The target was a MerR family transcriptional regulator from Bacillota.

Target sequence: MEYTIKDVAEQFNLAPHTLRYYETEGLLPPVHRLENGRRLYNETDLARIQMICCMRATGMSVESIKHYNDLNLRGDDTLPERRQIIEGQKEVVENHLREYQNYLELLKQKLQHYDSLIAEKQPQP

Starting nanobody, numbered sequentially along the chain: EVQLVESGGGLVQAGGSLRLSCAASGFTVGLSRMTWYRQAPGKEREWVAAILIDGTTTYADSVKGRFTISRDNSKNTVYLQMNSLKPEDTAVYYCNVLVPRLDGPSSSYWGQGTQVTVSS

Modelled complex:
Amino acid sequence: MEYTIKDVAEQFNLAPHTLRYYETEGLLPPVHRLENGRRLYNETDLARIQMICCMRATGMSVESIKHYNDLNLRGDDTLPERRQIIEGQKEVVENHLREYQNYLELLKQKLQHYDSLIAEKQPQP
Amino acid sequence: EVQLVESGGGLVQAGGSLRLSCAASGFTVGLSRMTWYRQAPGKEREWVAAILIDGTTTYADSVKGRFTISRDNSKNTVYLQMNSLKPEDTAVYYCNVLVPRLDGPSSSYWGQGTQVTVSS
Repeated sequence: MEYTIKDVAEQFNLAPHTLRYYETEGLLPPVHRLENGRRLYNETDLARIQMICCMRATGMSVESIKHYNDLNLRGDDTLPERRQIIEGQKEVVENHLREYQNYLELLKQKLQHYDSLIAEKQPQP
Repeated sequence: EVQLVESGGGLVQAGGSLRLSCAASGFTVGLSRMTWYRQAPGKEREWVAAILIDGTTTYADSVKGRFTISRDNSKNTVYLQMNSLKPEDTAVYYCNVLVPRLDGPSSSYWGQGTQVTVSS
């Protein structure tokens, strides 16, 4: 199966210029082009785009993804460096999770305060 | 081991509805892009709908407004609700996943498919 840039952009919910940007920045190898210059994506390209989207979803920058991909091309000698990049990103995500947990605790405390105020206004013996 | 098992296909009158299921094992559905494809006799396989990691859904123009893709992470299952079915929707429907890999492109896995037949 082969896809136009419009098809791929729709499938991945990306702008076409984002797909061109990923190619220009080296996250994708050069995509096959028809004689009229239009890009034609194959299944391997979609698999690469999916991996880029996964890494972006964790908060990795395009530059960091490119660096990771360049290390990956060099083979097993870069396994420790690649692991360190993923571990660093895991820590970033863990920090954001803790931030949201703190926000949730603040809201719980505010709700407890309102529950107390409402209880004080209730007619109870 | 990654496995995808489609079910819910069958024979239905035009204008009717079907709900397809794709039960997944060997990976977490919520961490993967899940896609429905279809292939009519003598035609190339075409994508129909996708659900992205962030929950965003996308559809081919031919099914927009009629089909809805969804997932249930607790059951590790993806669904395709097909409404207002037309004879041209007749096809084998396939579930596909691109499972992330840290050292290369995502790996692609396919189910065996489920037949949907829409009679006029």

All structures and binding outcomes described here were computational predictions, and none was measured.

Trial 1 was Ser32Lys + Leu102Lys, predicted to be a far worse binder than the parent, here the starting nanobody. Ser32 in CDR1 had only grazed target Gln50, while Leu102 in CDR3 had hydrogen-bonded through its backbone to target Tyr68. The variant could not be placed reliably, so its contacts were unknown. A lysine near target Met51 and Ile86 may have been costly to bury, but neither substitution was tested alone. Both were dropped.

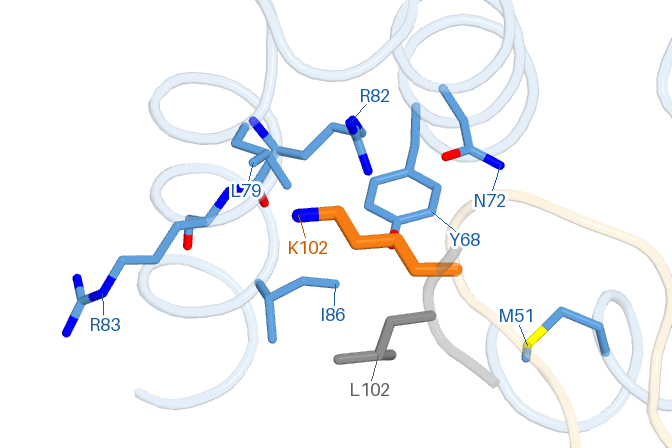
Leu102Lys laid onto the parent's pose near target Met51, Tyr68 and Ile86, with the old side chain gray, the new one orange and target residues blue. The close-ups each come from a single predicted structure, whose polar contacts are dashed; the text counts only contacts that most of the models share.

In trial 2, the Pro100Ile + Leu102Tyr variant was predicted to bind about as well as the parent. Pro100 had rested on target Cys54, whereas Ile100 lay against target Gln50 and Met51. Tyr102 also met Met51 but lacked the backbone bond to Tyr68. Further along CDR3, Asp103 lost its backbone hydrogen bond to target Asn72, and Pro105 left target Ala47 and Arg48. Gains and losses seemed to cancel, and the parent was kept.

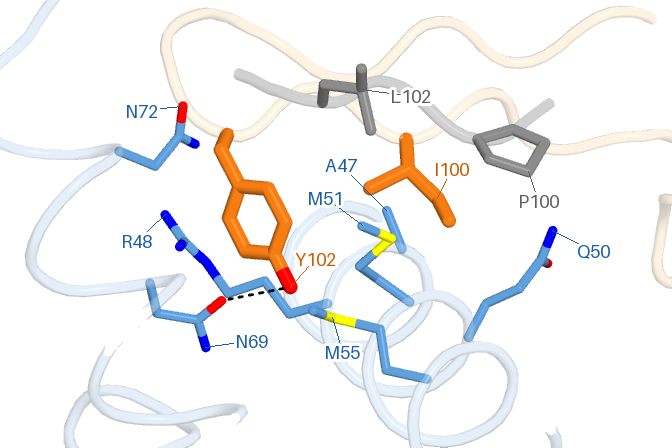
Pro100Ile + Leu102Tyr near target Gln50, Met51 and Met55, with the parent laid onto the new pose.

Following Ser32Asn + Leu52Tyr in trial 3, modelled binding was weaker than the parent's. Leu52 in CDR2 had packed against target Phe12, and binder Ser32 had skimmed target Gln50. No dependable pose emerged. The tyrosine ring may have been too bulky beside Phe12, although the asparagine could also have been responsible. Neither was retained.

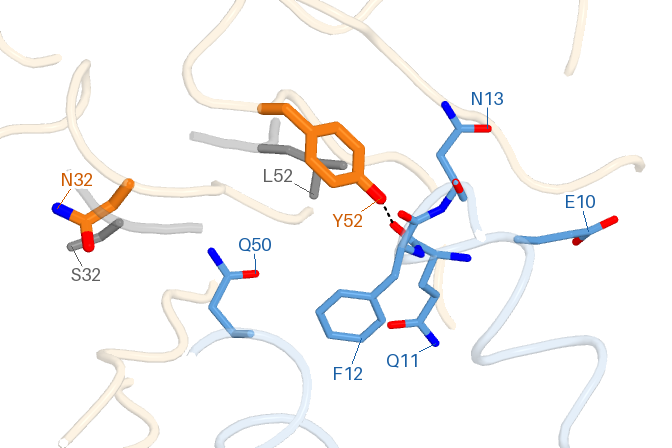
Ser32Asn + Leu52Tyr with target Gln11, Phe12, Asn13 and Gln50.

Trial 4, Ser106Trp, gave about as good a predicted binder as the parent. Ser106 in CDR3 had touched target Ala47 and Gln50 and shared a backbone-to-backbone hydrogen bond with Ala47. Tryptophan kept only the Ala47 packing, and binder Asp103 and Pro105 lost the same contacts as in trial 2. The contacts did not explain why these losses were tolerated. Serine stayed.

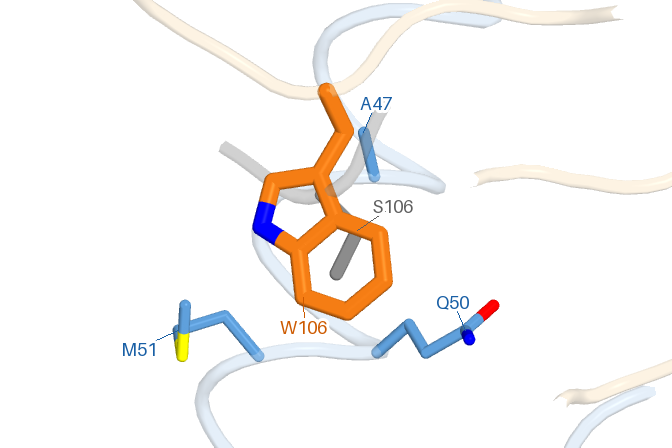
Ser106Trp beside target Ala47, Gln50 and Met51.

Next to the parent, the Leu52Arg + Leu98Ile variant of trial 5 was expected to bind far worse. Leu52 had covered target Phe12, and Leu98 in CDR3 had sat against Leu46, Ala47 and Gln50 on a target helix. With no trustworthy pose for the variant, the cause remained open: a charge beside the phenyl ring or a beta-branched side chain against the helix could each have fitted poorly. The pair was discarded.

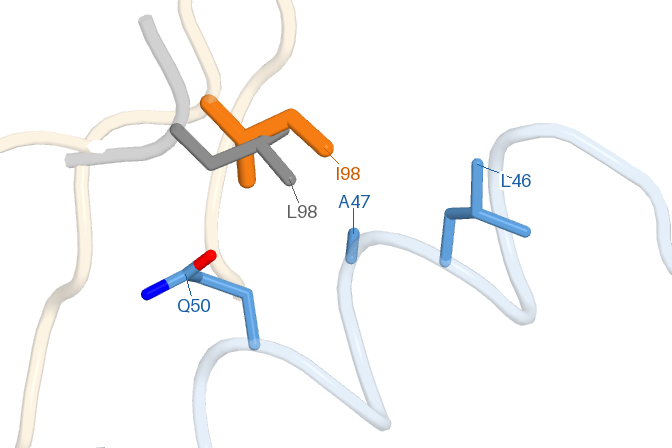
Leu98Ile with target Leu46, Ala47 and Gln50.

After Leu52Gln in trial 6, the nanobody was predicted to bind about as strongly as before. Glutamine preserved the packing on target Phe12 and added a hydrogen bond to the backbone of target Gln11, while binder Asp103 lost its bond to target Asn72. The site apparently accepted a neutral polar side chain of roughly leucine's size, without clear benefit. Leucine was kept.

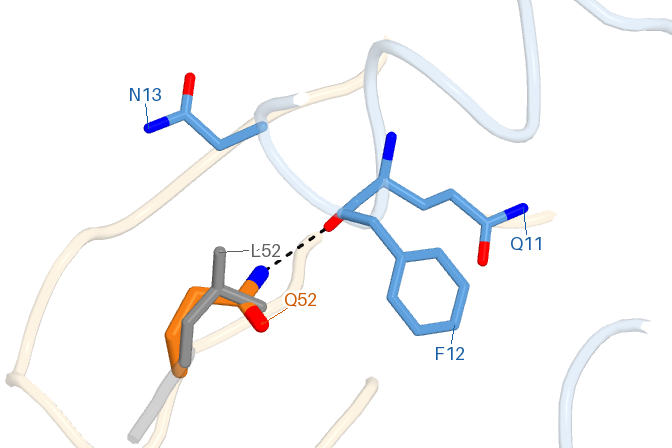
Leu52Gln beside target Gln11, Phe12 and Asn13.

Trial 7, Leu98Val + Pro100Asn, was computed to be roughly as good a binder as the parent. The shorter Val98 packed only on target Ala47, giving up Leu46, and its backbone hydrogen-bonded to target Gln50. Asn100 traded target Cys54 for packing on Gln50 and Met51, with hydrogen bonds to Gln50 and the Ala47 backbone. Binder Asp103 and Pro105 again lost their contacts, perhaps offsetting the new bonds. The parent was unchanged.

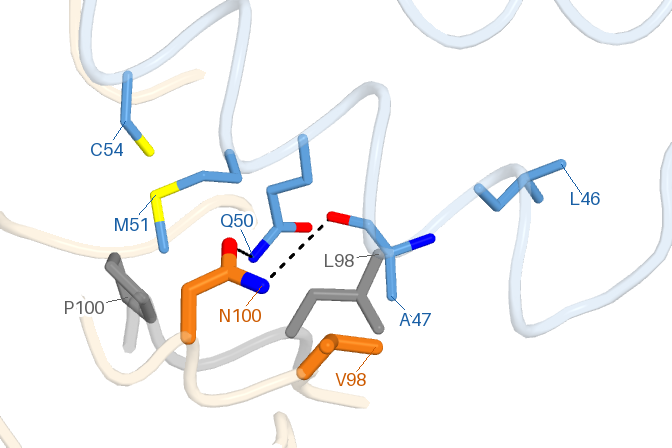
Leu98Val + Pro100Asn with target Leu46, Ala47, Gln50, Met51 and Cys54.

In trial 8, Leu98Glu + Leu102Asp was predicted to bind far worse than the parent. Leu98 had lain against target Leu46, Ala47 and Gln50, and the Leu102 backbone had bonded to target Tyr68. The variant had no reliable placement. Carboxylates are costly to strip of water, and these largely nonpolar surroundings probably offered little in return. Both leucines remained.

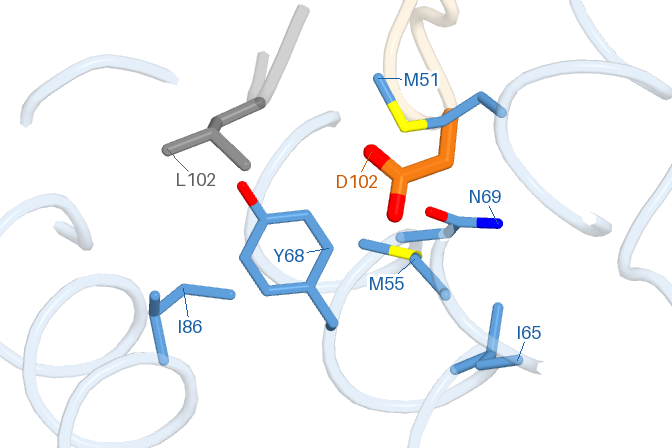
Leu102Asp laid onto the parent's pose near target Met51, Met55, Tyr68 and Ile86.

Following Leu102Phe + Gly104Tyr in trial 9, predicted binding was stronger than the parent's. In place of the backbone bond to target Tyr68, Phe102 packed against that residue and target Met55. Gly104 had only brushed target Met51 and Asn72, whereas Tyr104 lay against target Arg48 and Met51. Aromatic rings pack well on flexible methionine side chains, which plausibly accounted for the gain, though the share of each substitution was unknown. This variant became the parent.

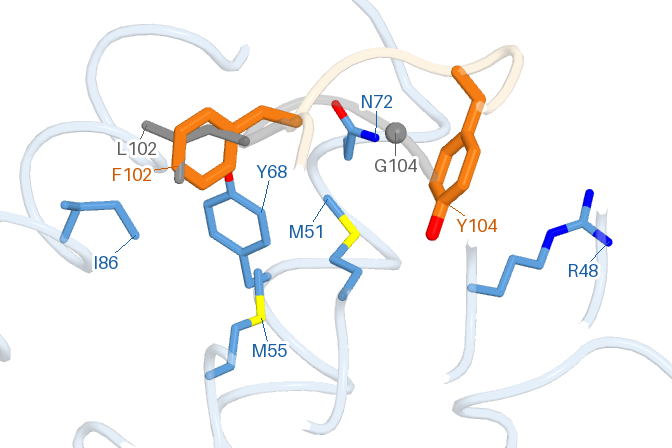
Leu102Phe + Gly104Tyr among target Arg48, Met51, Met55 and Tyr68.

Trial 10, Arg33Met, produced a far better predicted binder than the parent. Arg33 in CDR1 had hydrogen-bonded to target Gln11 and leaned on target Phe12 and Gln50; methionine packed against all three. In the framework, Tyr37 switched its hydrogen bond from target Tyr3 to Gln11, and Thr58 shifted its packing from target Glu10 to Gln11. Methionine probably filled the space without the cost of partly burying a charge, while Gln11 found another polar partner. The substitution was carried forward.

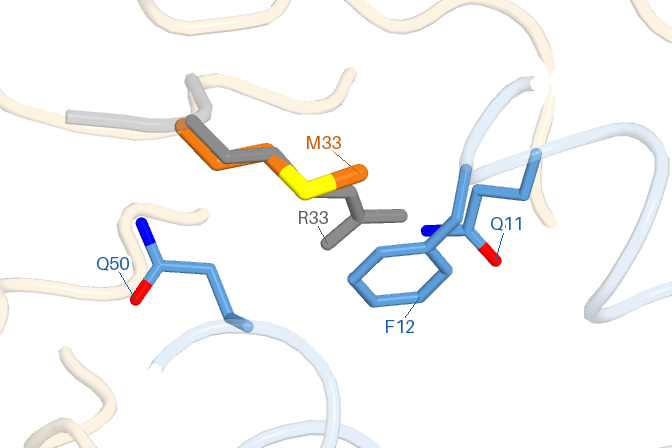
Arg33Met with target Gln11, Phe12 and Gln50.

Compared with that parent, the Val99Ile + Arg101Asn variant of trial 11 was predicted to bind better. Position 99 had no consistent target contact before or after, and position 101 only grazed target Met51 in both. The neighbouring binder residue Pro100, however, gained packing on Met51. The substitutions may have adjusted the shape of CDR3, since their own contacts did not explain the result. Both joined the parent.

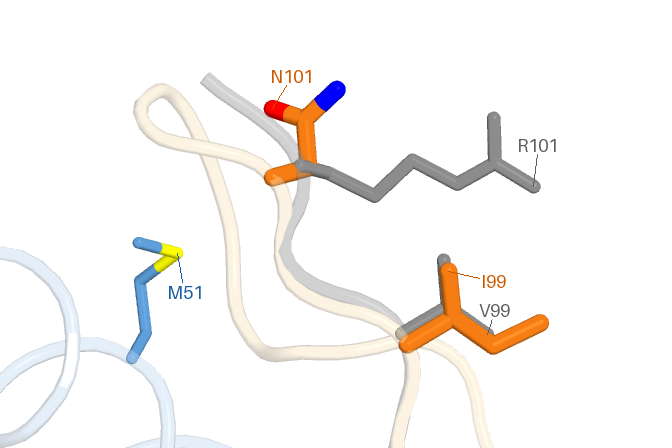
Val99Ile + Arg101Asn with target Met51.

With Ile53Val in trial 12, modelled binding stayed about as strong as before. Both side chains at this CDR2 position made only glancing contact with target Gln50 and Cys54, so removing one carbon probably changed little. Isoleucine was retained.

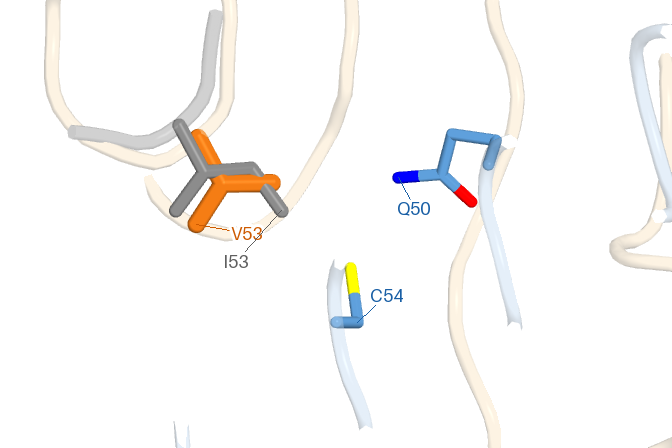
Ile53Val near target Gln50 and Cys54.

Trial 13, Asp54Gly + Thr56Ile, was expected to be about as good a binder as the parent. Neither residue at position 54 engaged the target consistently, and Ile56 rested on target Asn13 as threonine had. Binder Leu98 picked up a contact with target Phe12. Extra hydrophobicity beside a polar loop residue seemed to offer little, and the pair was not adopted.

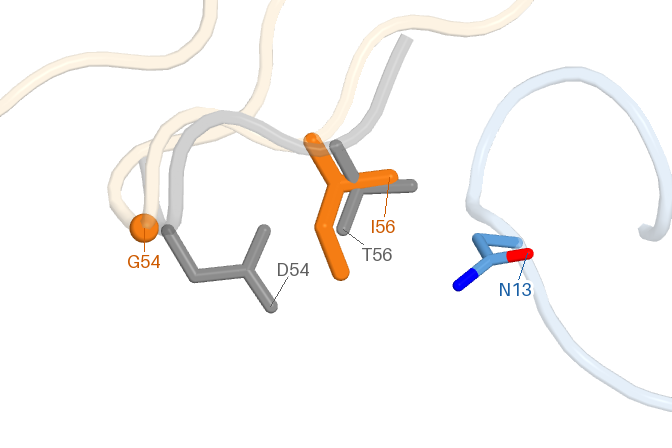
Asp54Gly + Thr56Ile with target Asn13.

Relative to the parent, Pro105Ile + Ser106Arg in trial 14 was predicted to bind worse. Pro105 had packed on target Ala47 and Arg48, and Ser106 had hydrogen-bonded to the Ala47 backbone and to target Gln50. Neither replacement held a stable contact. Binder Pro100 also left target Met51, and Phe102 left target Cys54. New contacts from binder Thr35 to target Gln11, and from Leu98 to target Phe12 and Leu46, evidently did not compensate. Exchanging a rigid residue and a small one for bulkier ones may have lifted the loop off the helix. The parent stood.

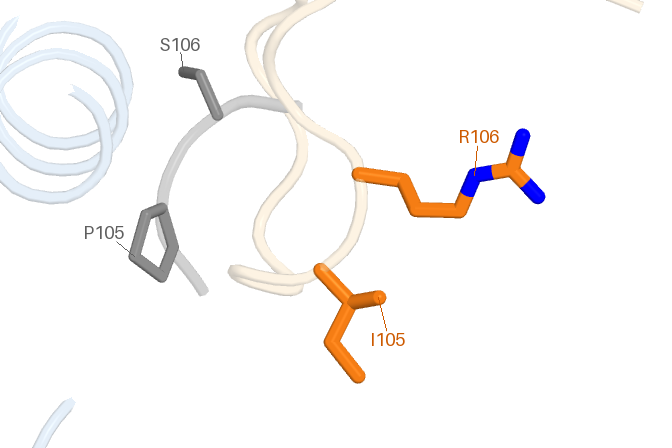
Pro105Ile + Ser106Arg, with the parent laid onto the new pose and no target residue close enough to draw.

Following Leu98Phe + Asp103Glu in trial 15, computed binding was weaker than the parent's. Phe98 kept leucine's contacts with target Ala47 and Gln50 and also reached Leu46. Asp103 had skimmed target Tyr68, Asn72 and Arg82, while Glu103 skimmed Met51 and Asn72. Binder Pro100 lost its packing on Met51. The larger ring may have displaced the loop, or the acid may have lost a weak attraction to Arg82. Neither substitution was kept.

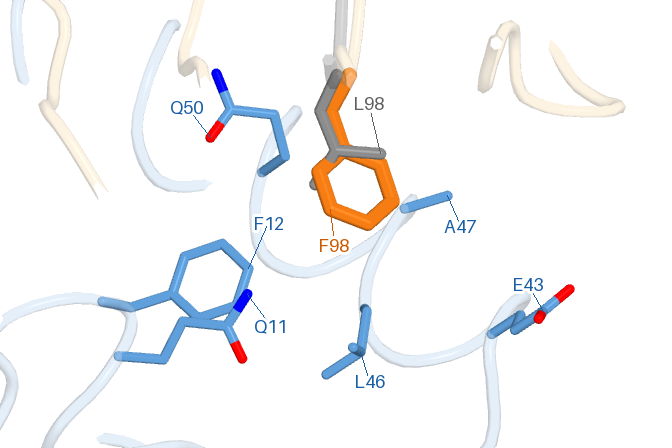
Leu98Phe among target Phe12, Leu46, Ala47 and Gln50.

Trial 16, Asn101Asp + Phe102Leu, gave a worse predicted binder than the parent. Phe102 had by then nestled among target Met51, Cys54, Met55, Tyr68 and Ile86, of which leucine reached only Met51. Position 101 still just brushed Met51. Binder Thr35 gained a hydrogen bond to target Gln11, and Leu98 gained packing on target Phe12. Underfilling the hydrophobic pocket was the likelier cause, although the added charge could not be excluded. Both substitutions were set aside.

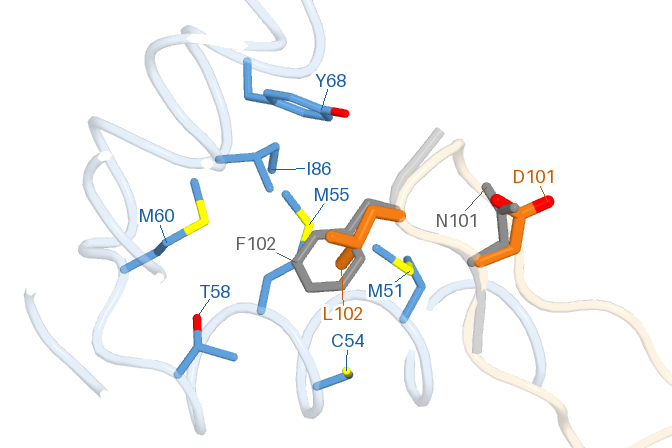
Asn101Asp + Phe102Leu with target Met51, Cys54, Met55, Tyr68 and Ile86.

The best design was the parent established in trial 11. It carried Arg33Met + Val99Ile + Arg101Asn + Leu102Phe + Gly104Tyr, had a confidently modelled interface, and was predicted to bind far better than the starting nanobody.

Final sequence: EVQLVESGGGLVQAGGSLRLSCAASGFTVGLSMMTWYRQAPGKEREWVAAILIDGTTTYADSVKGRFTISRDNSKNTVYLQMNSLKPEDTAVYYCNVLIPNFDYPSSSYWGQGTQVTVSS

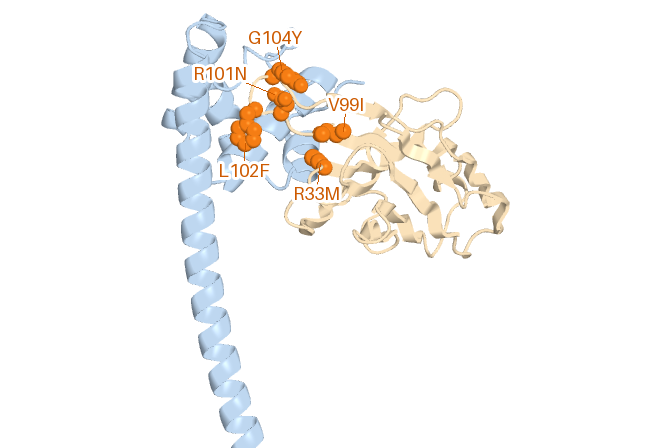
The whole final complex, with the target pale blue, the binder pale orange and side chains that differ from the start as orange spheres.

Overall, the predictions favored uncharged, well-fitted side chains on two target surfaces. Around target Gln11 and Phe12, they preferred methionine to arginine at binder position 33, the only gain traced to a single substitution, and accepted leucine or glutamine at 52. Framework residues, never varied, supported this side: Tyr37 and Thr58 hydrogen-bonded to target Gln11, Trp47 covered target Tyr3, Glu10 and Gln11, Arg45 and Trp110 met target Met1, and Asp61 formed a salt bridge with target Lys6.

On the helical surface facing CDR3, they favored Leu98 against target Ala47 and Gln50, Pro100 against target Met51 and Cys54, Phe102 in the methionine-lined pocket, and the compact Pro105 and Ser106 beside Ala47. Binder positions 98, 100 and 106 tolerated some neutral alternatives without gain. Tyr104, Ile99 and Asn101 arrived in favorable pairs but were not among the final model's main contacts. The changes to avoid, each seen only in a paired substitution, were charges at binder positions 32, 52, 98 or 102, aromatic rings at 52 or 98, a return to leucine at 102, and bulky replacements of 105 and 106 together.